# Side chains at the surface of a DinB-like protein

A histidine juts from a helix of our target, a DinB-like domain-containing protein from Cytophagales. Beside it lies a hydrophobic patch, and farther out are lysines and arginines. We compare variants of a 64-residue minibinder that meets this surface mainly through its second and fourth helices.

Target sequence: MEETQTAQLFFQEEVPDLLKCLRADQKPLWGFMTPQHMVEHLIVIFKMSIGRINLPVVSKEEDFPRLKAYLMKDSPMRRSVPAPNGKNELQPLRSANLEEAKEKLLKEIEVFLAFMKDNPDRELNHPYGGPMKPSEWILFHRKHFKHHFIQFGLIPDYES

Starting binder: QSIEELKKKTTDELVDIYRDELYEDDFDGEAGEVLEERMKTMTEEEYADLVKKLIDIVFGQRKR

Folding the sequences together gives this model.
């Protein structure tokens, strides 16, 4: 099964059930996100992958192949740590509660999958990877979701 | 908020409003447009700081 198709099945068949296991009072294994901060964060990133936000590219064009390979690889992402002086920057919550945020995330995933089907060659800039097609974006989204799902104990770490 | 009111806000305030526009699918919001216009006259350091803040809003805590 193609890597893109495997990632599509992850979002269609696994993510909804995994989100059901996420409780509002659940503590992260690292960092300071609450479950709702994590879900809202994932929503905003999906909006970037369908062109709702166009961030500047901050890497050099010569680095795009290497950075894209990292972003698309099914492997661990770097885990954030608190700043030494205590500066922890969580975005304000926007949804009324976690369940509302989950419903919005599931809808956003549905929008992205339709966008991918209808626009398979549309390139949109990732700030580090440069222009990426939906088939590349879905691999990044899978890597990013696994990072946060491990953070909240929803799936085992890569080496468990 | 009108574009004239948005132009009076600090860059940090505009970034927060822009995130709200994205999250709520506010297609009529203009905070992003005001930010883009400011980016044209920012110093290199201010521009780098703004871009980092925008990336942090979209990606949350550092991911790379």
């Amino acid at each position: 099964m193609e890597e893109t198709q495997t990632a599509q099945l992850f979002f269609q068949e696994e993510v909804p059930d995994l989100l059901k296991c996420l409780r509002a009072d659940q503590k992260p294994l690292w960092g300071f996100m609450t479950p709702q901060h994590m879900v809202e964060h994932l929503i905003v990133i999906f909006k970037m992958s369908i062109g709702r936000i166009n961030l500047p590219v901050v890497s050099k064009e010569e680095d795009f192949p290497r950075l894209k390979a990292y972003l698309m690889k099914d492997s661990p992402m770097r885990r954030s740590v608190p700043a030494p002086n205590g500066k922890n920057e969580l975005q304000p919550l926007r949804s009324a509660n976690l369940e509302e945020a989950k419903e919005k995330l599931l809808k956003e995933i549905e929008v992205f999958l339709a966008f991918m089907k209808d626009n398979p060659d549309r390139e949109l800039n990732h700030p580090y990877g440069g222009p990426m097609k939906p088939s590349e974006w879905i691999l990044f989204h899978r890597k990013h979701f696994k990072h946060h799902f491990i953070q909240f104990g929803l799936i085992p770490d890569y080496e468990s | 908020q009108s574009i004239e009111e948005l132009k009076k806000k600090t860059t940090d305030e505009l970034v927060d409003i822009y995130r709200d526009e994205l999250y709520e699918d506010d297609f009529d919001g203009e905070a992003g447009e005001v930010l883009e216009e400011r980016m044209k006259t920012m110093t290199e350091e201010e521009y780098a700081d703004l871009v980092k803040k925008l990336i942090d809003i979209v990606f949350g805590q550092r991911k790379r």

Every structure and ranking here comes from prediction, not from measurement. Each step mutates the binder, starting from the best design so far.

## The binder's tail

The binder ends in Arg64, which rests against target Tyr128. What happens when p.Arg64Gln removes its charge?

The mutation is predicted to be tolerated, with no real gain, and is not kept. Gln64 only brushes the target near Phe32 and Glu89, while binder Phe59 and Gly60 lose their backbone hydrogen bonds to target His41.

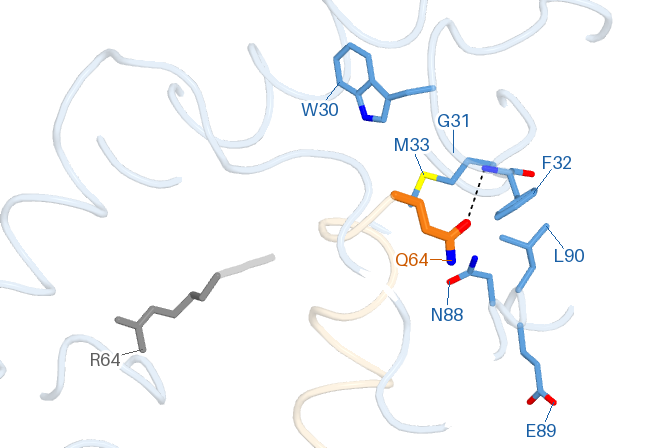
Close-up of p.Arg64Gln, with the old side chain overlaid in gray, the new one in orange, and target residues including Phe32, Met33 and Glu89 in blue. Only one of the repeated predictions is pictured each time, with dashes for its possible hydrogen bonds; the description keeps to bonds found in a majority of the models.

Does the hydrophobic substitution p.Arg64Met improve on arginine's contact with target Tyr128?

It also ranks about level, so Arg64 stays. Met64 lies against target Asn88, Glu89 and Leu90, and its backbone hydrogen-bonds to target Gly31, Phe32 and Gln151. The same bonds to His41 disappear, so gains and losses may cancel.

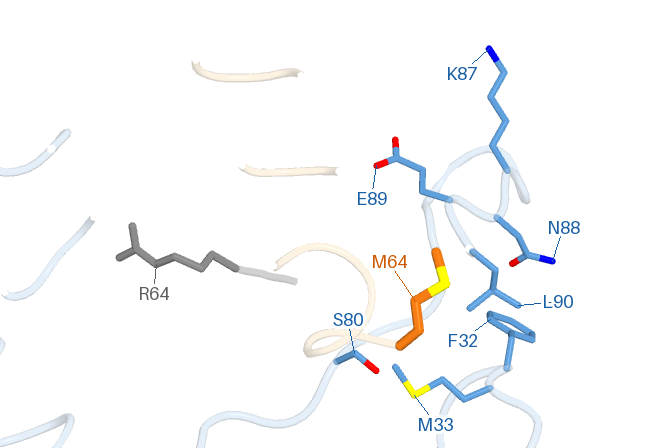
The p.Arg64Met site, with target Phe32, Asn88, Glu89 and Leu90.

## The second helix and its adjoining loop

Binder Leu22 nestles against target Arg52 and Ile53, and its backbone hydrogen-bonds to target Lys47. How does a polar amide fare here, in p.Leu22Gln?

The variant ranks worse and is set aside. Its placement on the target is too uncertain to read contacts from, but an amide is plausibly a poorer partner for the hydrocarbon of Ile53.

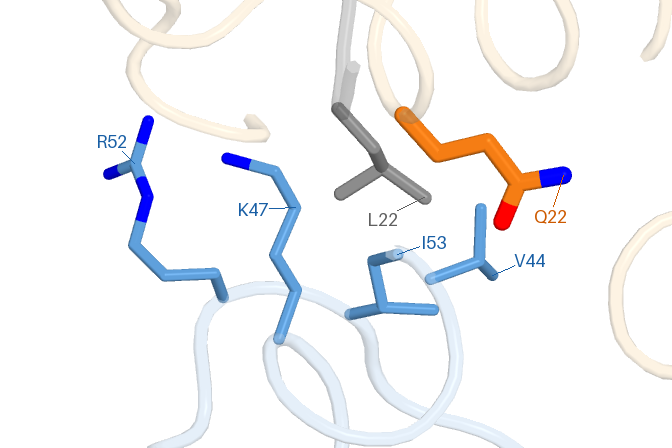
Target Val44, Lys47, Arg52 and Ile53 around p.Leu22Gln.

Leucine's target neighbours Lys47 and Arg52 are both positive. What does a negative charge do, in p.Leu22Asp?

It is predicted to be severely damaging, and we keep leucine. Again there is no reliable bound arrangement. Stripping water from a short carboxylate beside Ile53 may cost more than the nearby charges repay.

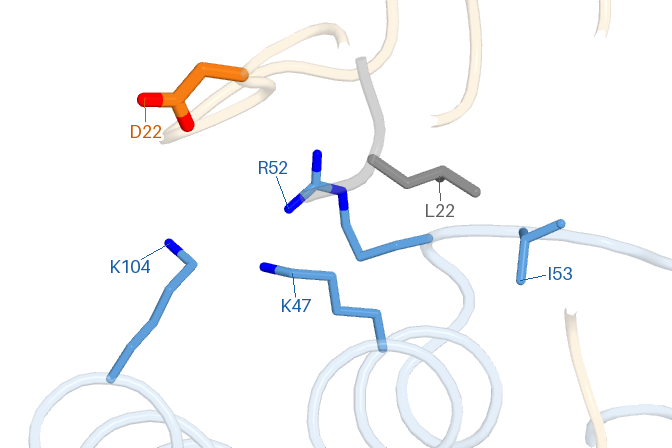
The p.Leu22Asp variant overlaid on the earlier pose, beside target Lys47, Arg52 and Ile53.

In the following loop, binder Asp25 forms salt bridges with target Lys47 and Arg52, but also sits near the negative target Glu108. Which way does p.Asp25Tyr tip the balance?

This variant is expected to be a weaker binder and is dropped. Its contacts are uncertain, but a neutral ring cannot form salt bridges, a loss that probably outweighs any relief from repulsion.

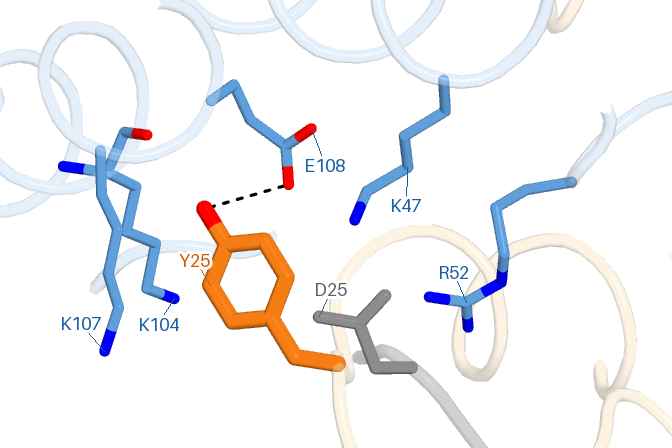
A view of p.Asp25Tyr with target Lys47, Arg52, Lys104 and Glu108.

Return to binder Leu22, beside target Lys47, Arg52 and Ile53. What follows when p.Leu22Ile moves the side chain's branch closer to the backbone?

The design ranks far better and becomes the best design so far. Ile22 keeps only the contact with Ile53. Elsewhere, binder Arg19 gains hydrogen bonds to target Gln91 and Arg94, and the backbone of binder Phe27 gains one to target Arg52. The helix may settle more favorably, since the local contacts alone do not explain so large a gain.

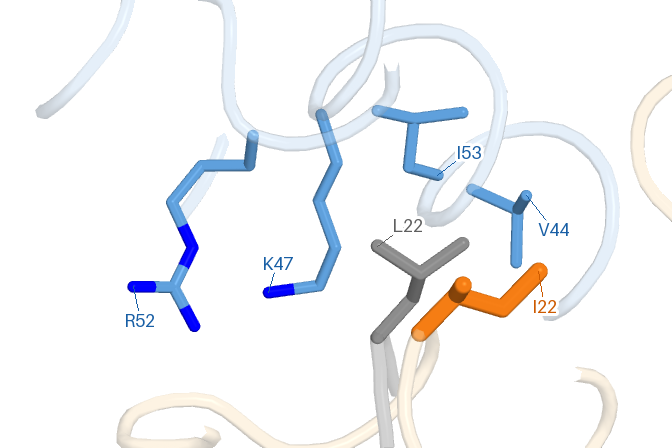
The p.Leu22Ile site among target Val44, Lys47, Arg52 and Ile53.

With Ile22 in place, binder Tyr18 grazes target Ile53 and Leu55. How does an aliphatic replacement, p.Tyr18Ile, compare?

It is predicted to destabilize the complex greatly, so tyrosine stays. The variant cannot be placed reliably, and tyrosine's faint contacts do not account for the drop. Perhaps the ring supports the binder's own fold.

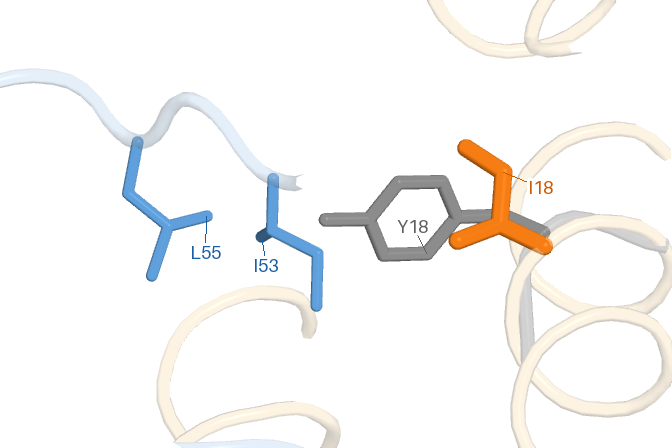
The p.Tyr18Ile variant overlaid on the earlier pose, near target Ile53 and Leu55.

Binder Arg19 touches target Gln91 and Pro92, and hydrogen-bonds to Gln91 and, through its backbone, to target Arg94. What should we expect from p.Arg19Tyr?

The mutation is predicted to be advantageous and is carried forward with Ile22. Tyr19 lies against target Val44, Gln91 and Arg94, while binder Ile22 gains contact with target Lys47 and binder Ile55 with target Tyr128. A neutral ring probably suits this spot because it covers nonpolar surface without bringing a positive charge near Arg94.

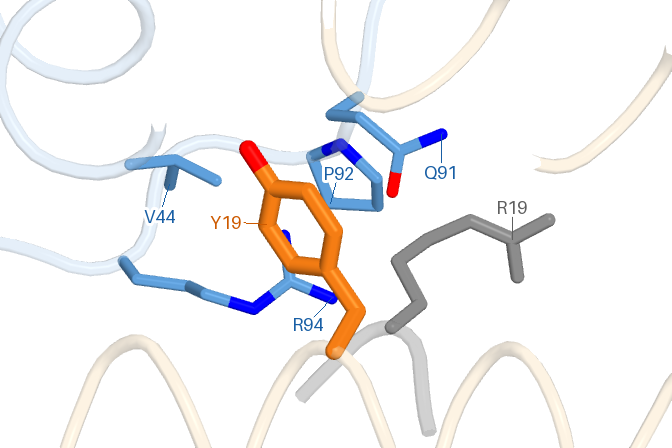
Target Val44, Gln91, Pro92 and Arg94 around p.Arg19Tyr.

## Around the histidine

In the fourth helix, binder Gly60 makes glancing contact with target Met33 and His41. What does adding a side chain through p.Gly60His accomplish?

The ranking hardly moves, and glycine is retained. His60 only skims target His41 and Ser80. Neighbouring binder Gln61 gains contacts with target Met33, His41 and Gln91, without evident benefit.

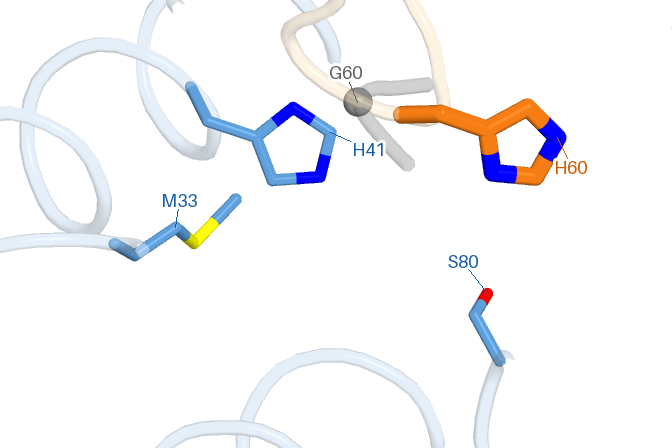
The p.Gly60His site, with target Met33, His41 and Ser80.

Binder Val58 sits against target Val44 and Leu55, its backbone hydrogen-bonded to His41. Does the extra carbon of p.Val58Ile matter?

It is predicted to be harmless but brings no advantage, so valine stays. Ile58 preserves those contacts and also reaches target Ile53, suggesting spare room that there is little reward for filling.

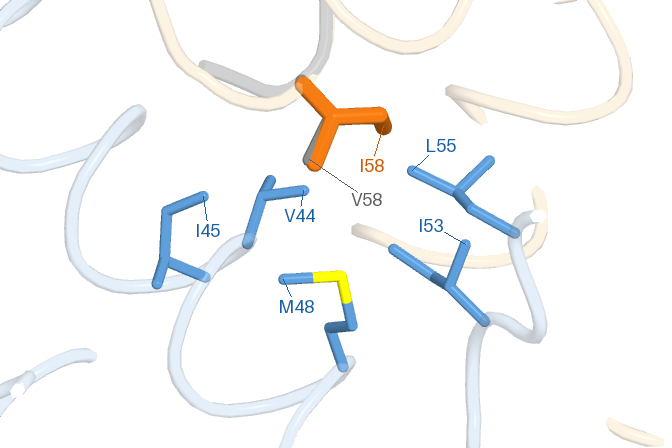
A view of p.Val58Ile with target Val44, Ile45, Met48, Ile53 and Leu55.

## Side chains along both helices

Binder Tyr23 contacts target Glu40, Ile43, Arg94 and Lys104, and hydrogen-bonds to target Ser95. How does p.Tyr23Leu change things?

The design ranks far worse, and the mutation is rejected. Leu23 touches only target Val44 and Arg94, and binder Asp25 loses a salt bridge it has been making with target Lys104. Tyrosine's reach and hydroxyl probably both contribute, though this step cannot separate them.

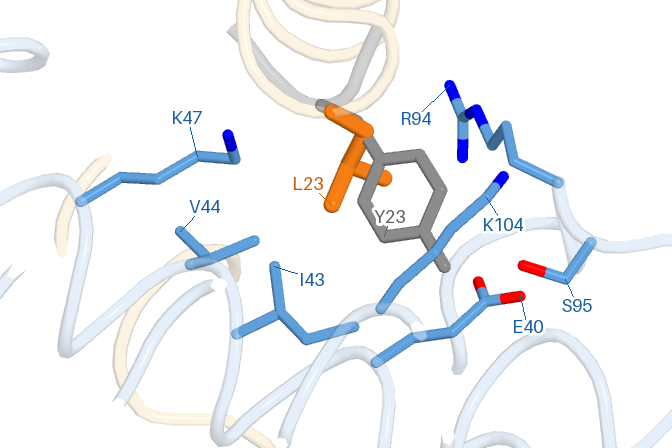
The p.Tyr23Leu site among target Glu40, Ile43, Val44, Arg94, Ser95 and Lys104.

On the fourth helix, binder Leu54 leans on target Leu55. What comes of p.Leu54Lys, a long chain with a charged tip?

It is predicted to be harmful and is not kept. Lys54 still touches Leu55, but target Lys104 trades its bonds with binder Tyr23 and Asp25 for a salt bridge with binder Glu24. Poorer hydrophobic packing may shift how the binder sits.

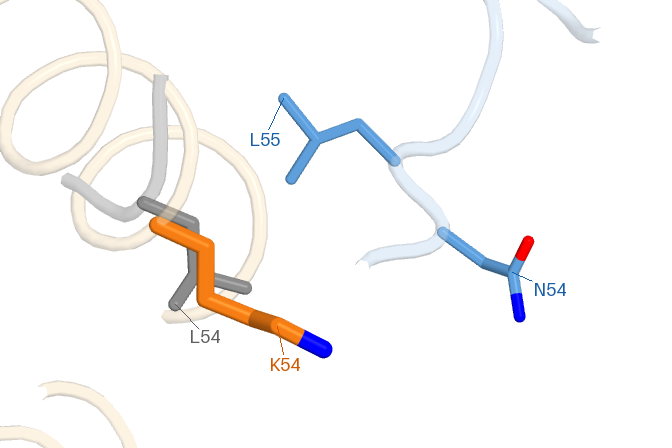
Target Asn54 and Leu55 beside p.Leu54Lys.

Binder Ile22 now contacts target Lys47 and Ile53. How does an acid with longer reach than aspartate fare, in p.Ile22Glu?

The result is expected to be a much weaker binder, so isoleucine remains. Glu22 does form a salt bridge with target Arg52, and it still touches Ile53. Taken with glutamine and aspartate, this suggests that a nonpolar side chain matters more here than charge pairing.

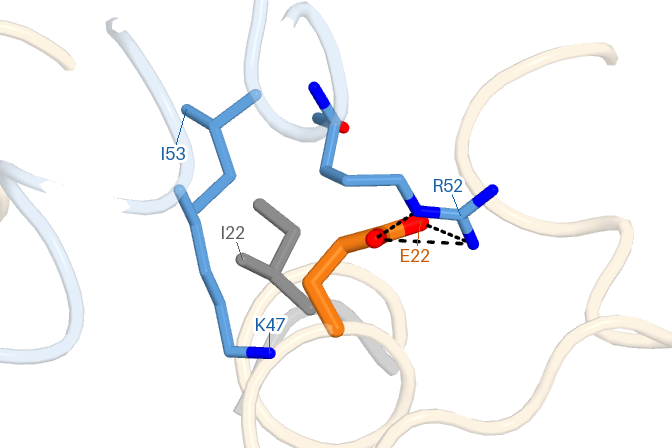
The p.Ile22Glu site, with target Lys47, Arg52 and Ile53.

## The fourth helix against the target's loops

Binder Lys63 lightly brushes target Arg78, Ser80 and Val81. What is the effect of p.Lys63Leu?

This mutation is predicted to be helpful and joins the best design so far. Leu63 settles against Ser80, while binder Gln61 gains contact with target His41 and hydrogen bonds to the backbone of target Glu89 and Gln91. Removing a positive charge near Arg78 may let this end of the helix fit more closely.

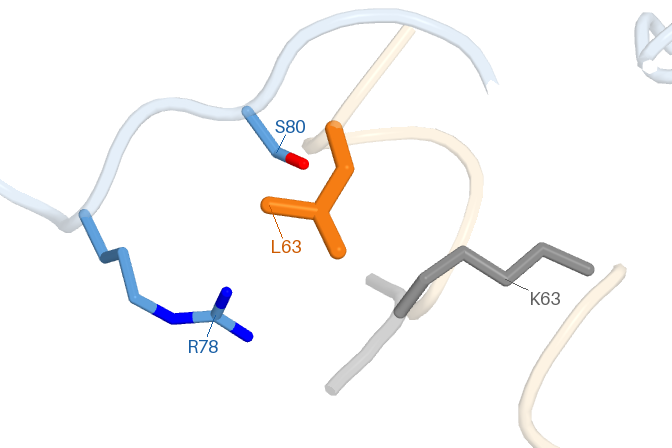
Old and new side chains of p.Lys63Leu overlaid beside target Arg78 and Ser80.

Binder Ile57 rests on target Gln91. What if p.Ile57Asn sets one amide against another?

The ranking is essentially unchanged, and isoleucine stays. Asn57 keeps the contact and adds a hydrogen bond to Gln91, which may merely replace bonds both amides would make with water.

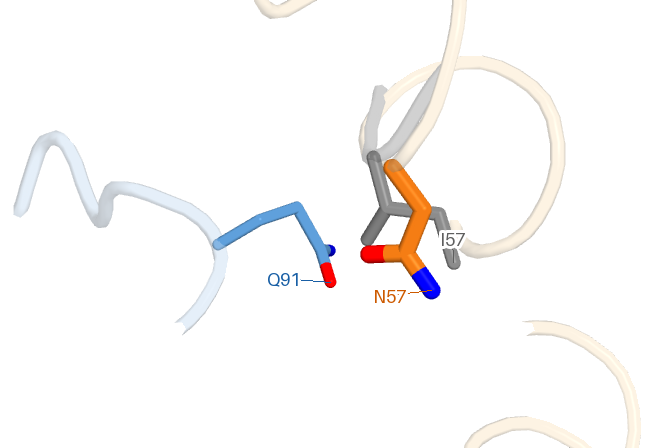
Target Gln91 next to p.Ile57Asn.

Binder Tyr47 just reaches target Pro56. Does losing the ring through p.Tyr47Asn make a difference?

The mutation is predicted to be tolerated, ranking about the same, and is not adopted. Asn47 has no persistent target contact, consistent with a position at the margin of the interface.

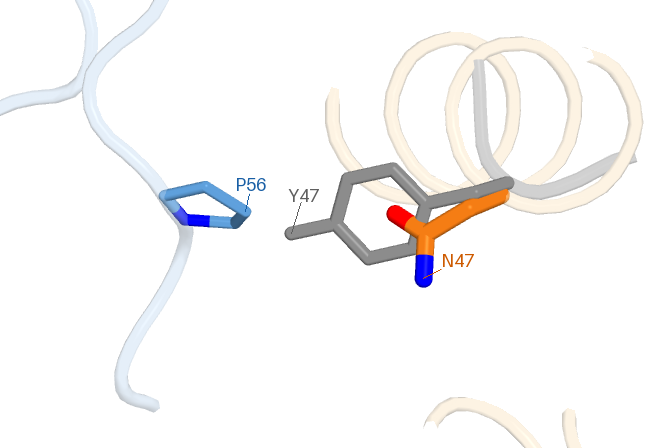
The p.Tyr47Asn site, with target Pro56.

## The interface as a whole

The best design overall is p.Arg19Tyr/p.Leu22Ile/p.Lys63Leu. It ranks far better than the start, and its interface is predicted with confidence.

Final binder: QSIEELKKKTTDELVDIYYDEIYEDDFDGEAGEVLEERMKTMTEEEYADLVKKLIDIVFGQRLR

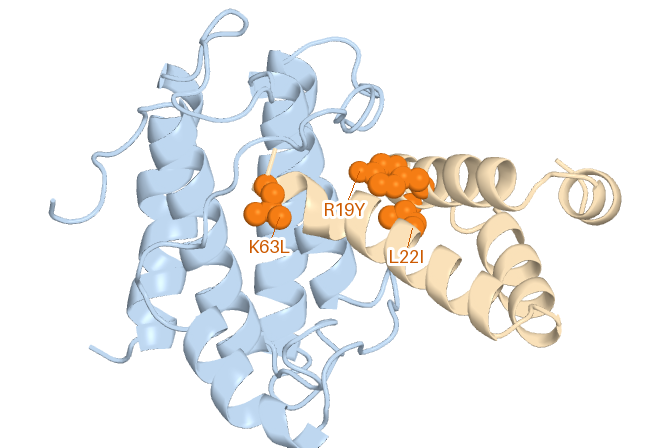
The whole final complex, with the target in pale blue, the binder in pale orange, and the side chains changed by p.Arg19Tyr/p.Leu22Ile/p.Lys63Leu as orange spheres.

What, then, does this target want? On the binder's second helix, the predictions favor isoleucine at 22 against target Ile53, tyrosines at 19 and 23 around target Arg94, and keeping Tyr18 despite its sparse contacts. They also favor aspartate at binder position 25, facing target Lys47 and Lys104.

On the fourth helix, they favor leucines at 54 and 63, and valine or isoleucine at 58 beside target His41. Binder Ile55 and Phe59 cover hydrophobic surface near target Pro127, although no step tests them. Binder positions 47, 57, 60 and 64 accept the substitutions tried without benefit.

The predictions argue against polar or acidic side chains at binder position 22, lysine at 54, an aromatic replacement for Asp25, and aliphatic replacements for Tyr18 or Tyr23.